User: The target is the MGS-like domain of the carbamoyl phosphate synthase large chain from Pediococcus pentosaceus.

Target sequence: MHMPDHGKVLITVKDEDKGEAIDFARRFWELGYQLVATKGTAQTLAAHGLKVETVGKMTEENNIVDRIHDHRIQMVINTISDSTTSAADGIKIRSTALTYGVPLFTALDTVDAILQVLESQAFTTLHL

Starting minibinder: SRRERFAGQIPRLRRRLRRLLAEMKSARGRDPRRLRAARDSAIDILQILSMLGDIPIDFDEDFQRKPRLSDEELDEFFDYVESVLEN

Backbone model:
Amino acid sequence: MHMPDHGKVLITVKDEDKGEAIDFARRFWELGYQLVATKGTAQTLAAHGLKVETVGKMTEENNIVDRIHDHRIQMVINTISDSTTSAADGIKIRSTALTYGVPLFTALDTVDAILQVLESQAFTTLHL
Amino acid sequence: SRRERFAGQIPRLRRRLRRLLAEMKSARGRDPRRLRAARDSAIDILQILSMLGDIPIDFDEDFQRKPRLSDEELDEFFDYVESVLEN
């Protein structure tokens, strides 16, 4: 049974980060989070045995921004390049997450830190 | 006891924040991409420290939304980070 405070984690990372994202996604999944990802990230995660929901392109309805706006995503992990078309999408995703109070983490080296925090909280809950 | 379980995490996060402050100061006026990356990481760490109860969040949320900060905004952000690291 999922803990009531767990929800959906959106993972959308640039190509060079996809390998590291597998470990982080598995750890979120083990904590009881449901995984949501963009197509390329979702394909990588699914290839490694993770159940993941694929979210549509920014030009489609019910896209990342719509889901964040509607509070159907509880945490966002998004790495972007400032110099690409994906940089513009990343700015929109970040702006939307901040506007609607959805936690946003943009550096993979800090994702390990937040996972250690969450894993410690899960340990406390399980032993109470 | 929650603080005891996080004993190594808070000092580690503070050391990384100090390193990121130095990176931002070094990149300022020279490498806007490196400055932005270090700022993004610093903001992530500040959020984690706040979740751990180590600091209150007390800086302008606009610093998180803007792709680039003015010199005055950077000075304010650096001063805030320095105050976190000194306490």
């Amino acid at each position: 049974m999922h803990m009531p405070d767990h929800g959906k984690v959106l993972i959308t990372v640039k190509d060079e980060d996809k390998g590291e994202a597998i470990d982080f996604a598995r750890r979120f999944w083990e904590l009881g989070y449901q995984l949501v990802a963009t197509k390329g990230t979702a394909q990588t995660l699914a290839a490694h045995g993770l159940k993941v929901e694929t979210v549509g392109k920014m030009t489609e309805e019910n896209n990342i921004v719509d889901r964040i706006h509607d509070h159907r995503i509880q945490m966002v992990i998004n790495t972007i390049s400032d110099s690409t078309t994906s940089a513009a999408d990343g700015i929109k995703i970040r702006s939307t997450a901040l506007t609607y109070g959805v936690p946003l983490f943009t550096a993979l080296d800090t994702v390990d830190a937040i996972l250690q925090v969450l894993e410690s909280q899960a340990f406390t809950t399980l032993h109470l | 006891s929650r603080r005891e379980r996080f004993a190594g995490q808070i000092p580690r996060l503070r050391r990384r924040l100090r390193r990121l402050l130095a990176e931002m100061k070094s990149a300022r006026g020279r490498d806007p991409r490196r400055l932005r990356a270090a700022r993004d990481s610093a903001i992530d760490i500040l959020q984690i420290l706040s979740m751990l109860g180590d600091i209150p969040i007390d800086f302008d949320e606009d610093f998180q939304r803007k792709p680039r900060l003015s010199d005055e905004e950077l000075d304010e952000f650096f001063d805030y980070v320095e105050s976190v690291l000194e306490n």

All structures and binding outcomes discussed here are computed predictions, not laboratory measurements.

What do the binder substitutions Arg5His, Gln64Leu and Arg65Met do?

Expert: Arg5, in helix 1, hydrogen-bonds to target Thr124, while Gln64 and Arg65, in helix 3, rest against target Leu98. The variant ranks about level with the start, and its placement is too uncertain to describe contacts. The starting design remains the template, the best so far, on which each variant is built.

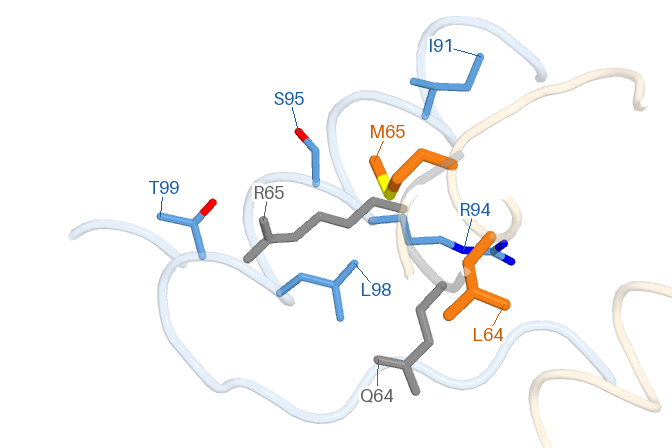
Arg65Met and Gln64Leu are shown with target Arg94, Ser95 and Leu98, with old side chains gray, new ones orange and target residues blue. In every panel, a dashed line is a polar contact in that particular model; some don't hold up in repeat predictions, and the text doesn't count them.

User: What about Asp40Ile, Asp44Tyr and Gln47Val in helix 2?

Expert: Asp40 forms a salt bridge with target Arg94. Asp44 hydrogen-bonds to target Thr110 and the backbone of Thr106 and Ala107, and Gln47 to the target's Leu104 backbone. Predicted affinity is lower. No reliable pose emerges, but losing these polar bonds is a plausible cause.

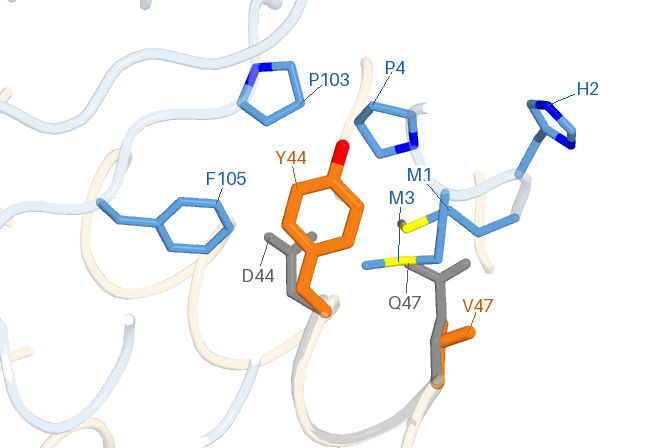
Asp44Tyr and Gln47Val appear with target Met1, Pro103 and Phe105, the template overlaid on the new pose.

User: And Gln9Pro, Arg36Lys and Leu52Met?

Expert: Gln9, in helix 1, hydrogen-bonds to target Gln116. In helix 2, Arg36 lies near the like-charged target Arg94, and Leu52 touches target Val117. The ranking is essentially unchanged, so the template stays. The new contacts are uncertain.

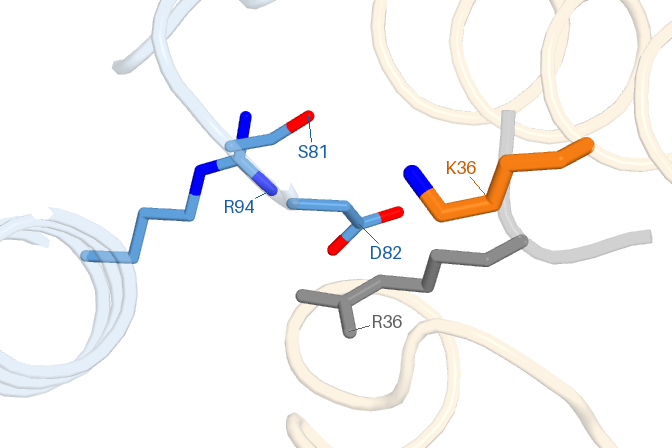
Arg36Lys is shown with target Ser81, Asp82 and Arg94.

User: How do Asp44Thr, Gln47Tyr and Arg65Tyr fare?

Expert: Asp44 and Gln47 bond to the target's backbone, and Arg65 meets target Leu98. This variant ranks lower and has no dependable pose. Threonine lacks aspartate's charge and tyrosine is bulkier than glutamine, so those backbone bonds may be hard to keep.

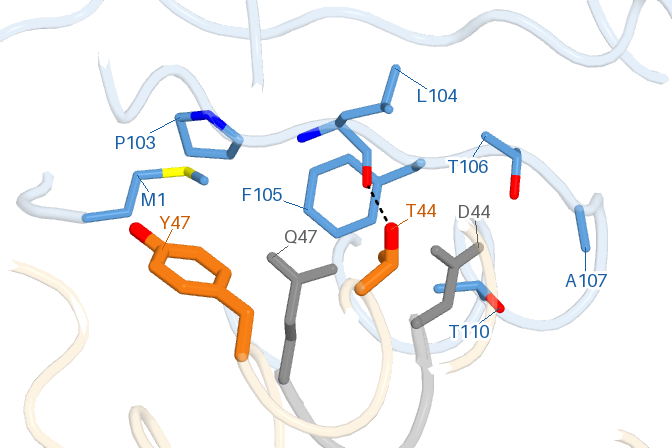
Asp44Thr and Gln47Tyr are shown with target Leu104, Phe105, Thr106 and Thr110.

User: What happens with Phe6Tyr, Gln9Glu and Leu52Met?

Expert: Phe6, in helix 1, lies against target Val117 and Ser120, Gln9 bonds to target Gln116, and Leu52 touches target Val117. Predicted affinity is far higher, and this becomes the template.

Tyr6 now contacts target Met3, Val117 and Gln121. Glu9 hydrogen-bonds to target Ser120 and, like Met52, touches target Val117. Elsewhere, binder Arg5 bonds to target Gln121, and binder Gln47 and Glu61 reach target Pro103 and Leu98, respectively. A carboxylate suits a serine hydroxyl, and helix 1 may sit better as a result, though no substitution can be credited alone.

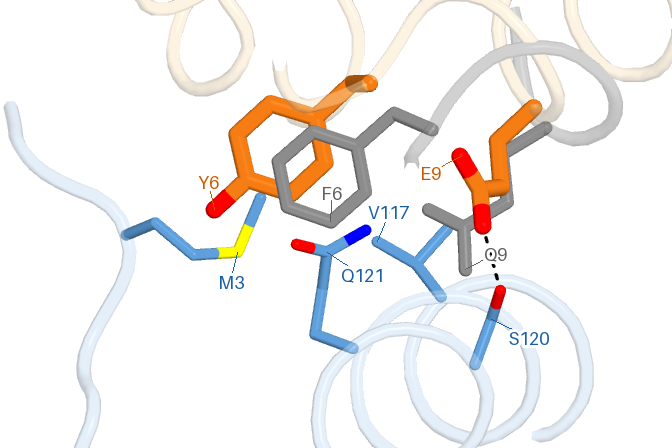
Phe6Tyr and Gln9Glu appear with target Met3, Val117, Ser120 and Gln121, the earlier binder overlaid on the new pose.

User: What about Pro11Arg, Ile43Leu and Gln64Tyr?

Expert: These sit in helices 1, 2 and 3, and none steadily touches the target in this template. The variant ranks lower. Tyr64 reaches target Leu98 and new contacts form at the target's N-terminus, but binder Arg5 and Glu9 lose their hydrogen bonds and binder Tyr6 leaves target Met3. Replacing the rigid proline may shift helix 1.

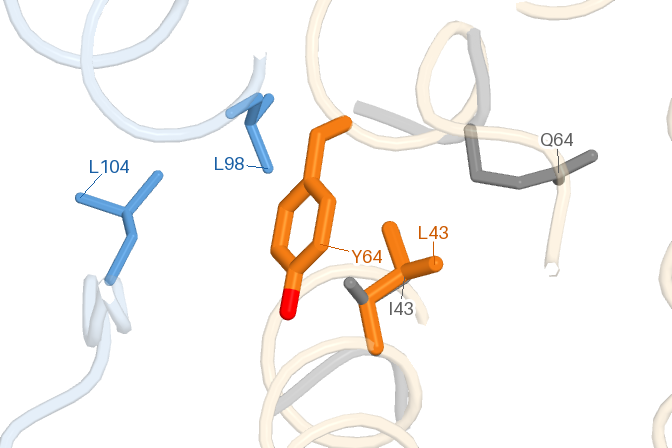
Gln64Tyr and Ile43Leu appear with target Leu98 and Leu104, the earlier binder overlaid on the new pose.

User: And Gln47Ile, Met51Phe and Arg65Met?

Expert: Gln47 and Arg65 both hydrogen-bond to the target's Leu104 backbone, while Met51, in helix 2, nestles among target Met1, His2, Met3 and Pro103. Predicted affinity is far lower, with no settled pose. Nonpolar side chains cannot replace those bonds, and a rigid ring may fit poorly where methionine can bend.

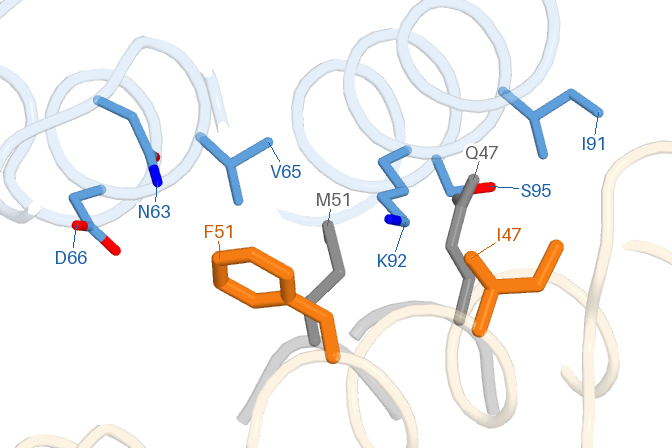
Met51Phe and Gln47Ile appear with target Val65, Ile91 and Ser95, the earlier binder overlaid on the new pose.

User: What if Ile43Leu and Gln64Tyr come with Arg36Lys?

Expert: Ile43 and Gln64 have no steady target partners, and Arg36 forms a salt bridge with target Asp82 while lying near target Arg94. This variant ranks higher and becomes the template.

Lys36 stays near that arginine without the salt bridge, Leu43 and Tyr64 make no lasting contact, and binder Met52 gains target Met3. These contacts do not readily explain the gain. Comparison with the Pro11Arg variant suggests that Lys36 helps, Arg11 hurts, or both.

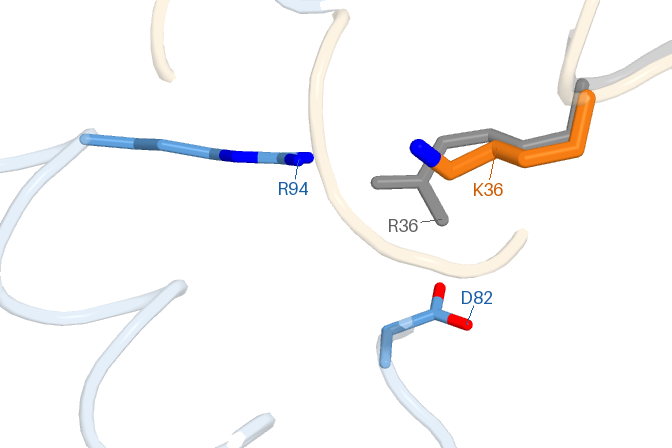
Arg36Lys is shown with target Asp82 and Arg94.

User: How about Asp40Asn and Asp62Gln?

Expert: Asp40 now only grazes target Arg94 and Thr106. Asp62, in helix 3, hydrogen-bonds to target Ser95 and touches target Leu98. Predicted affinity is higher, and both substitutions join the template.

Asn40 brushes target Thr106, and Gln62 keeps only the leucine contact. Binder Arg16 gains a salt bridge with target Asp112, binder Arg16 and Ile48 reach target Ala113, and binder Lys36 is no longer near target Arg94, though binder Met52 leaves target Met3. The benefit may come indirectly, from a small resettling of the binder.

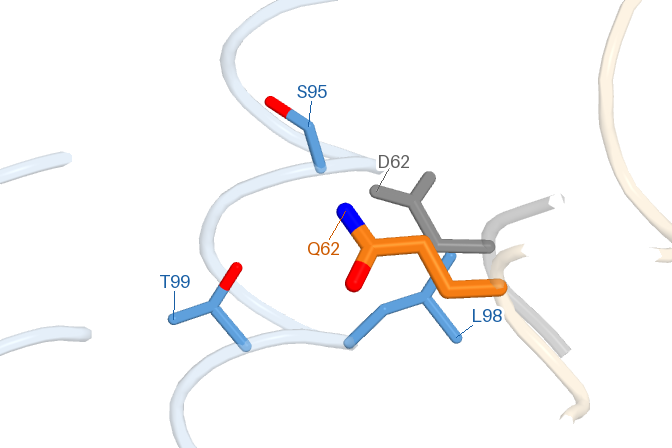
Asp62Gln is shown with target Ser95, Leu98 and Thr99.

User: What do Glu9Ser, Gln47Met and Gln62Phe do?

Expert: Glu9 bonds to target Ser120, Gln47 bonds to the target's Leu104 backbone, and Gln62 leans on target Leu98. The variant ranks far lower, and its contacts cannot be trusted. Serine may be too short to stand in for glutamate, and methionine lacks glutamine's hydrogen-bonding amide.

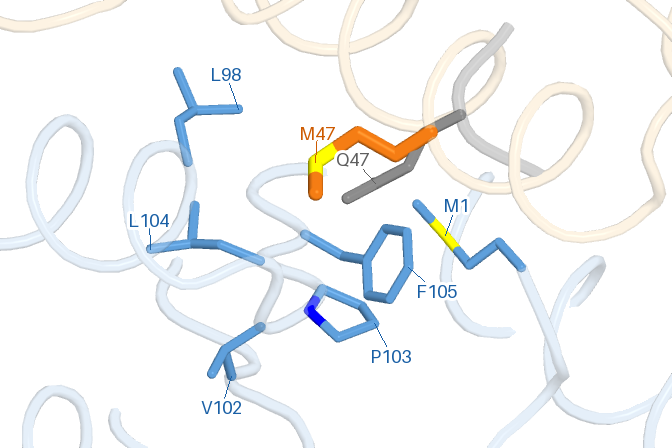
Gln47Met is shown with target Met1, Pro103 and Leu104.

User: And Ser41Gln, Asp44Trp and Ile48Phe, all in helix 2?

Expert: Ser41 skims target Ala107 and Thr110, Asp44 bonds to target Thr106 and Thr110, and Ile48 fits against target Phe105, Ala113 and Ile114. Predicted affinity is much lower, with no clear placement. All the replacements are larger, so crowding probably adds to the loss of the aspartate's bonds.

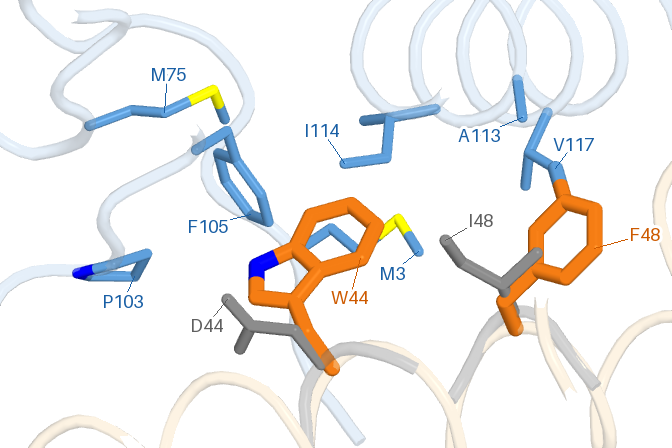
Asp44Trp and Ile48Phe appear with target Phe105, Ala113 and Ile114, the earlier binder overlaid on the new pose.

User: What about Glu9Pro, Arg16Ala and Ile48Val?

Expert: Glu9 contacts target Val117 and Ser120, Arg16 in helix 1 pairs with target Asp112, and Ile48 covers the hydrophobic patch around target Phe105. This ranks far below the template. The pose is unresolved, but shorter side chains would likely give up both bonds and packing. Proline at position 9 also occurs in an earlier variant that ranks level, so it cannot simply be blamed.

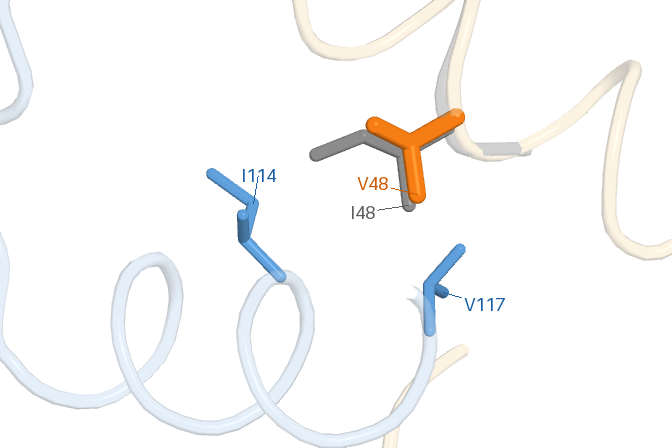
Ile48Val appears with target Ile114 and Val117, the earlier binder overlaid on the new pose.

User: How do Arg12Gln, Arg16His and Gln62Val compare?

Expert: Arg12, in helix 1, lightly touches target Gln116. Arg16 engages target Asp112, Ala113 and the Asp109 backbone, and Gln62 meets target Leu98. Predicted affinity is far lower, and no pose is reliable. Removing positive charge beside this acidic stretch of the target is a likely cost.

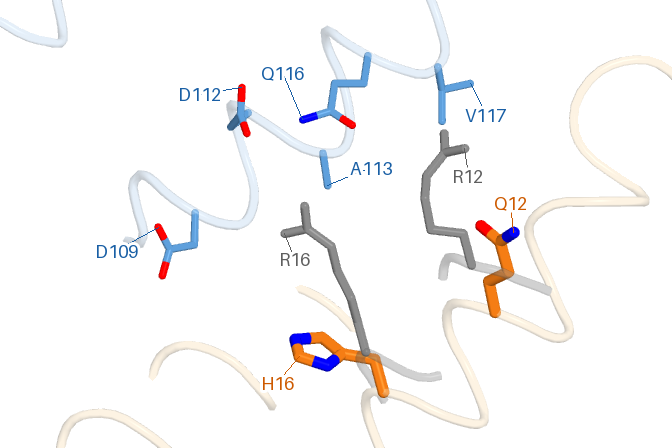
Arg16His and Arg12Gln are shown with target Asp109, Asp112 and Gln116.

User: What happens with Ile45Thr and Met51Asp?

Expert: Ile45, in helix 2, rests on target Thr110, and Met51 on the target's N-terminal residues and Pro103. The variant ranks much lower, without a well-defined pose. Polar replacements probably weaken the packing, and burying a charged aspartate would be costly.

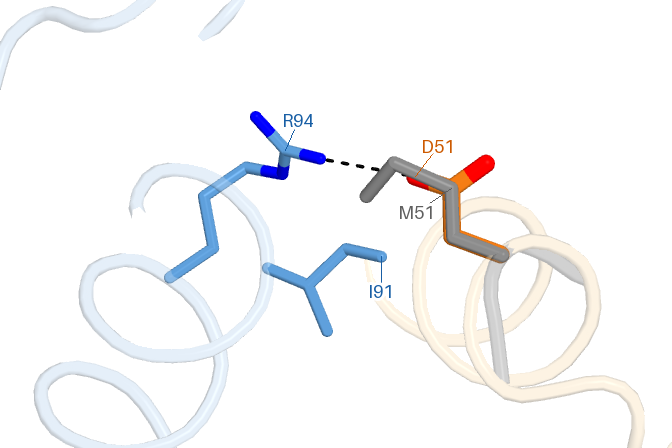
Met51Asp appears with target Ile91 and Arg94, the earlier binder overlaid on the new pose.

User: And Glu9Met, Asn40Thr and Gln62Thr?

Expert: Glu9 bonds to target Ser120, Asn40 grazes target Thr106, and Gln62 touches target Leu98. Predicted affinity is far lower, and the new contacts are unclear. Losing the glutamate's bond may matter, as may placing beta-branched threonines in helices.

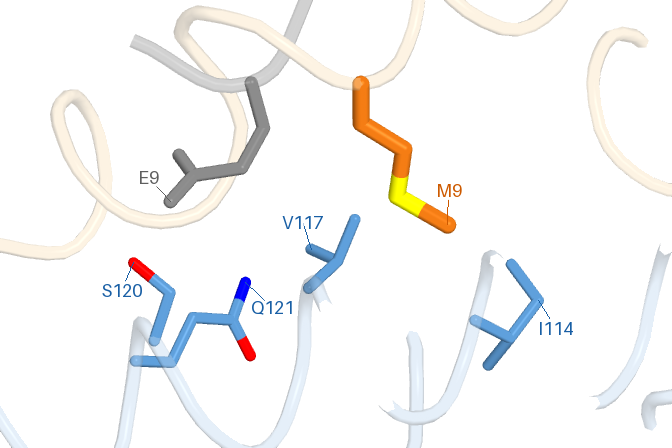
Glu9Met is shown with target Val117, Ser120 and Gln121.

User: Which design ranks highest overall?

Expert: It is the template carrying Phe6Tyr, Gln9Glu, Arg36Lys, Asp40Asn, Ile43Leu, Leu52Met, Asp62Gln and Gln64Tyr. It ranks far higher than the start, and its interface is confidently predicted.

Final sequence: SRRERYAGEIPRLRRRLRRLLAEMKSARGRDPRRLKAARNSALDILQILSMMGDIPIDFDEQFYRKPRLSDEELDEFFDYVESVLEN

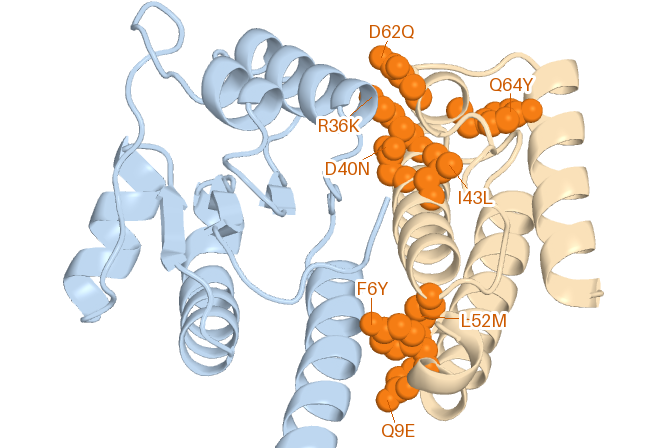
The whole final complex is shown with the target pale blue, the binder pale orange and side chains that differ from the start as orange spheres.

User: What does this target want from a binder?

Expert: In helix 2, the predictions favor hydrogen-bonding Asp44 and Gln47 facing the target's backbone at Thr106 and Leu104. Beside them, nonpolar Ile45, Ile48, Met51 and Met52 cover target Thr110, Phe105, Pro103 and Val117.

In helix 1, they favor aromatic Tyr6 against target Met3 and Val117, an acceptor such as Glu9 for target Ser120, and positive Arg16 for target Asp112. In helix 3, the long side chains of Glu61, Gln62 and Arg65 gather around target Leu98.

Because the substitutions come in groups, individual roles remain inferences. Still, the predictions favor keeping binder Pro11 and Arg16, and avoiding bulky or nonpolar replacements at binder positions 44 and 47, size changes at 48, and a ring or a negative charge at 51.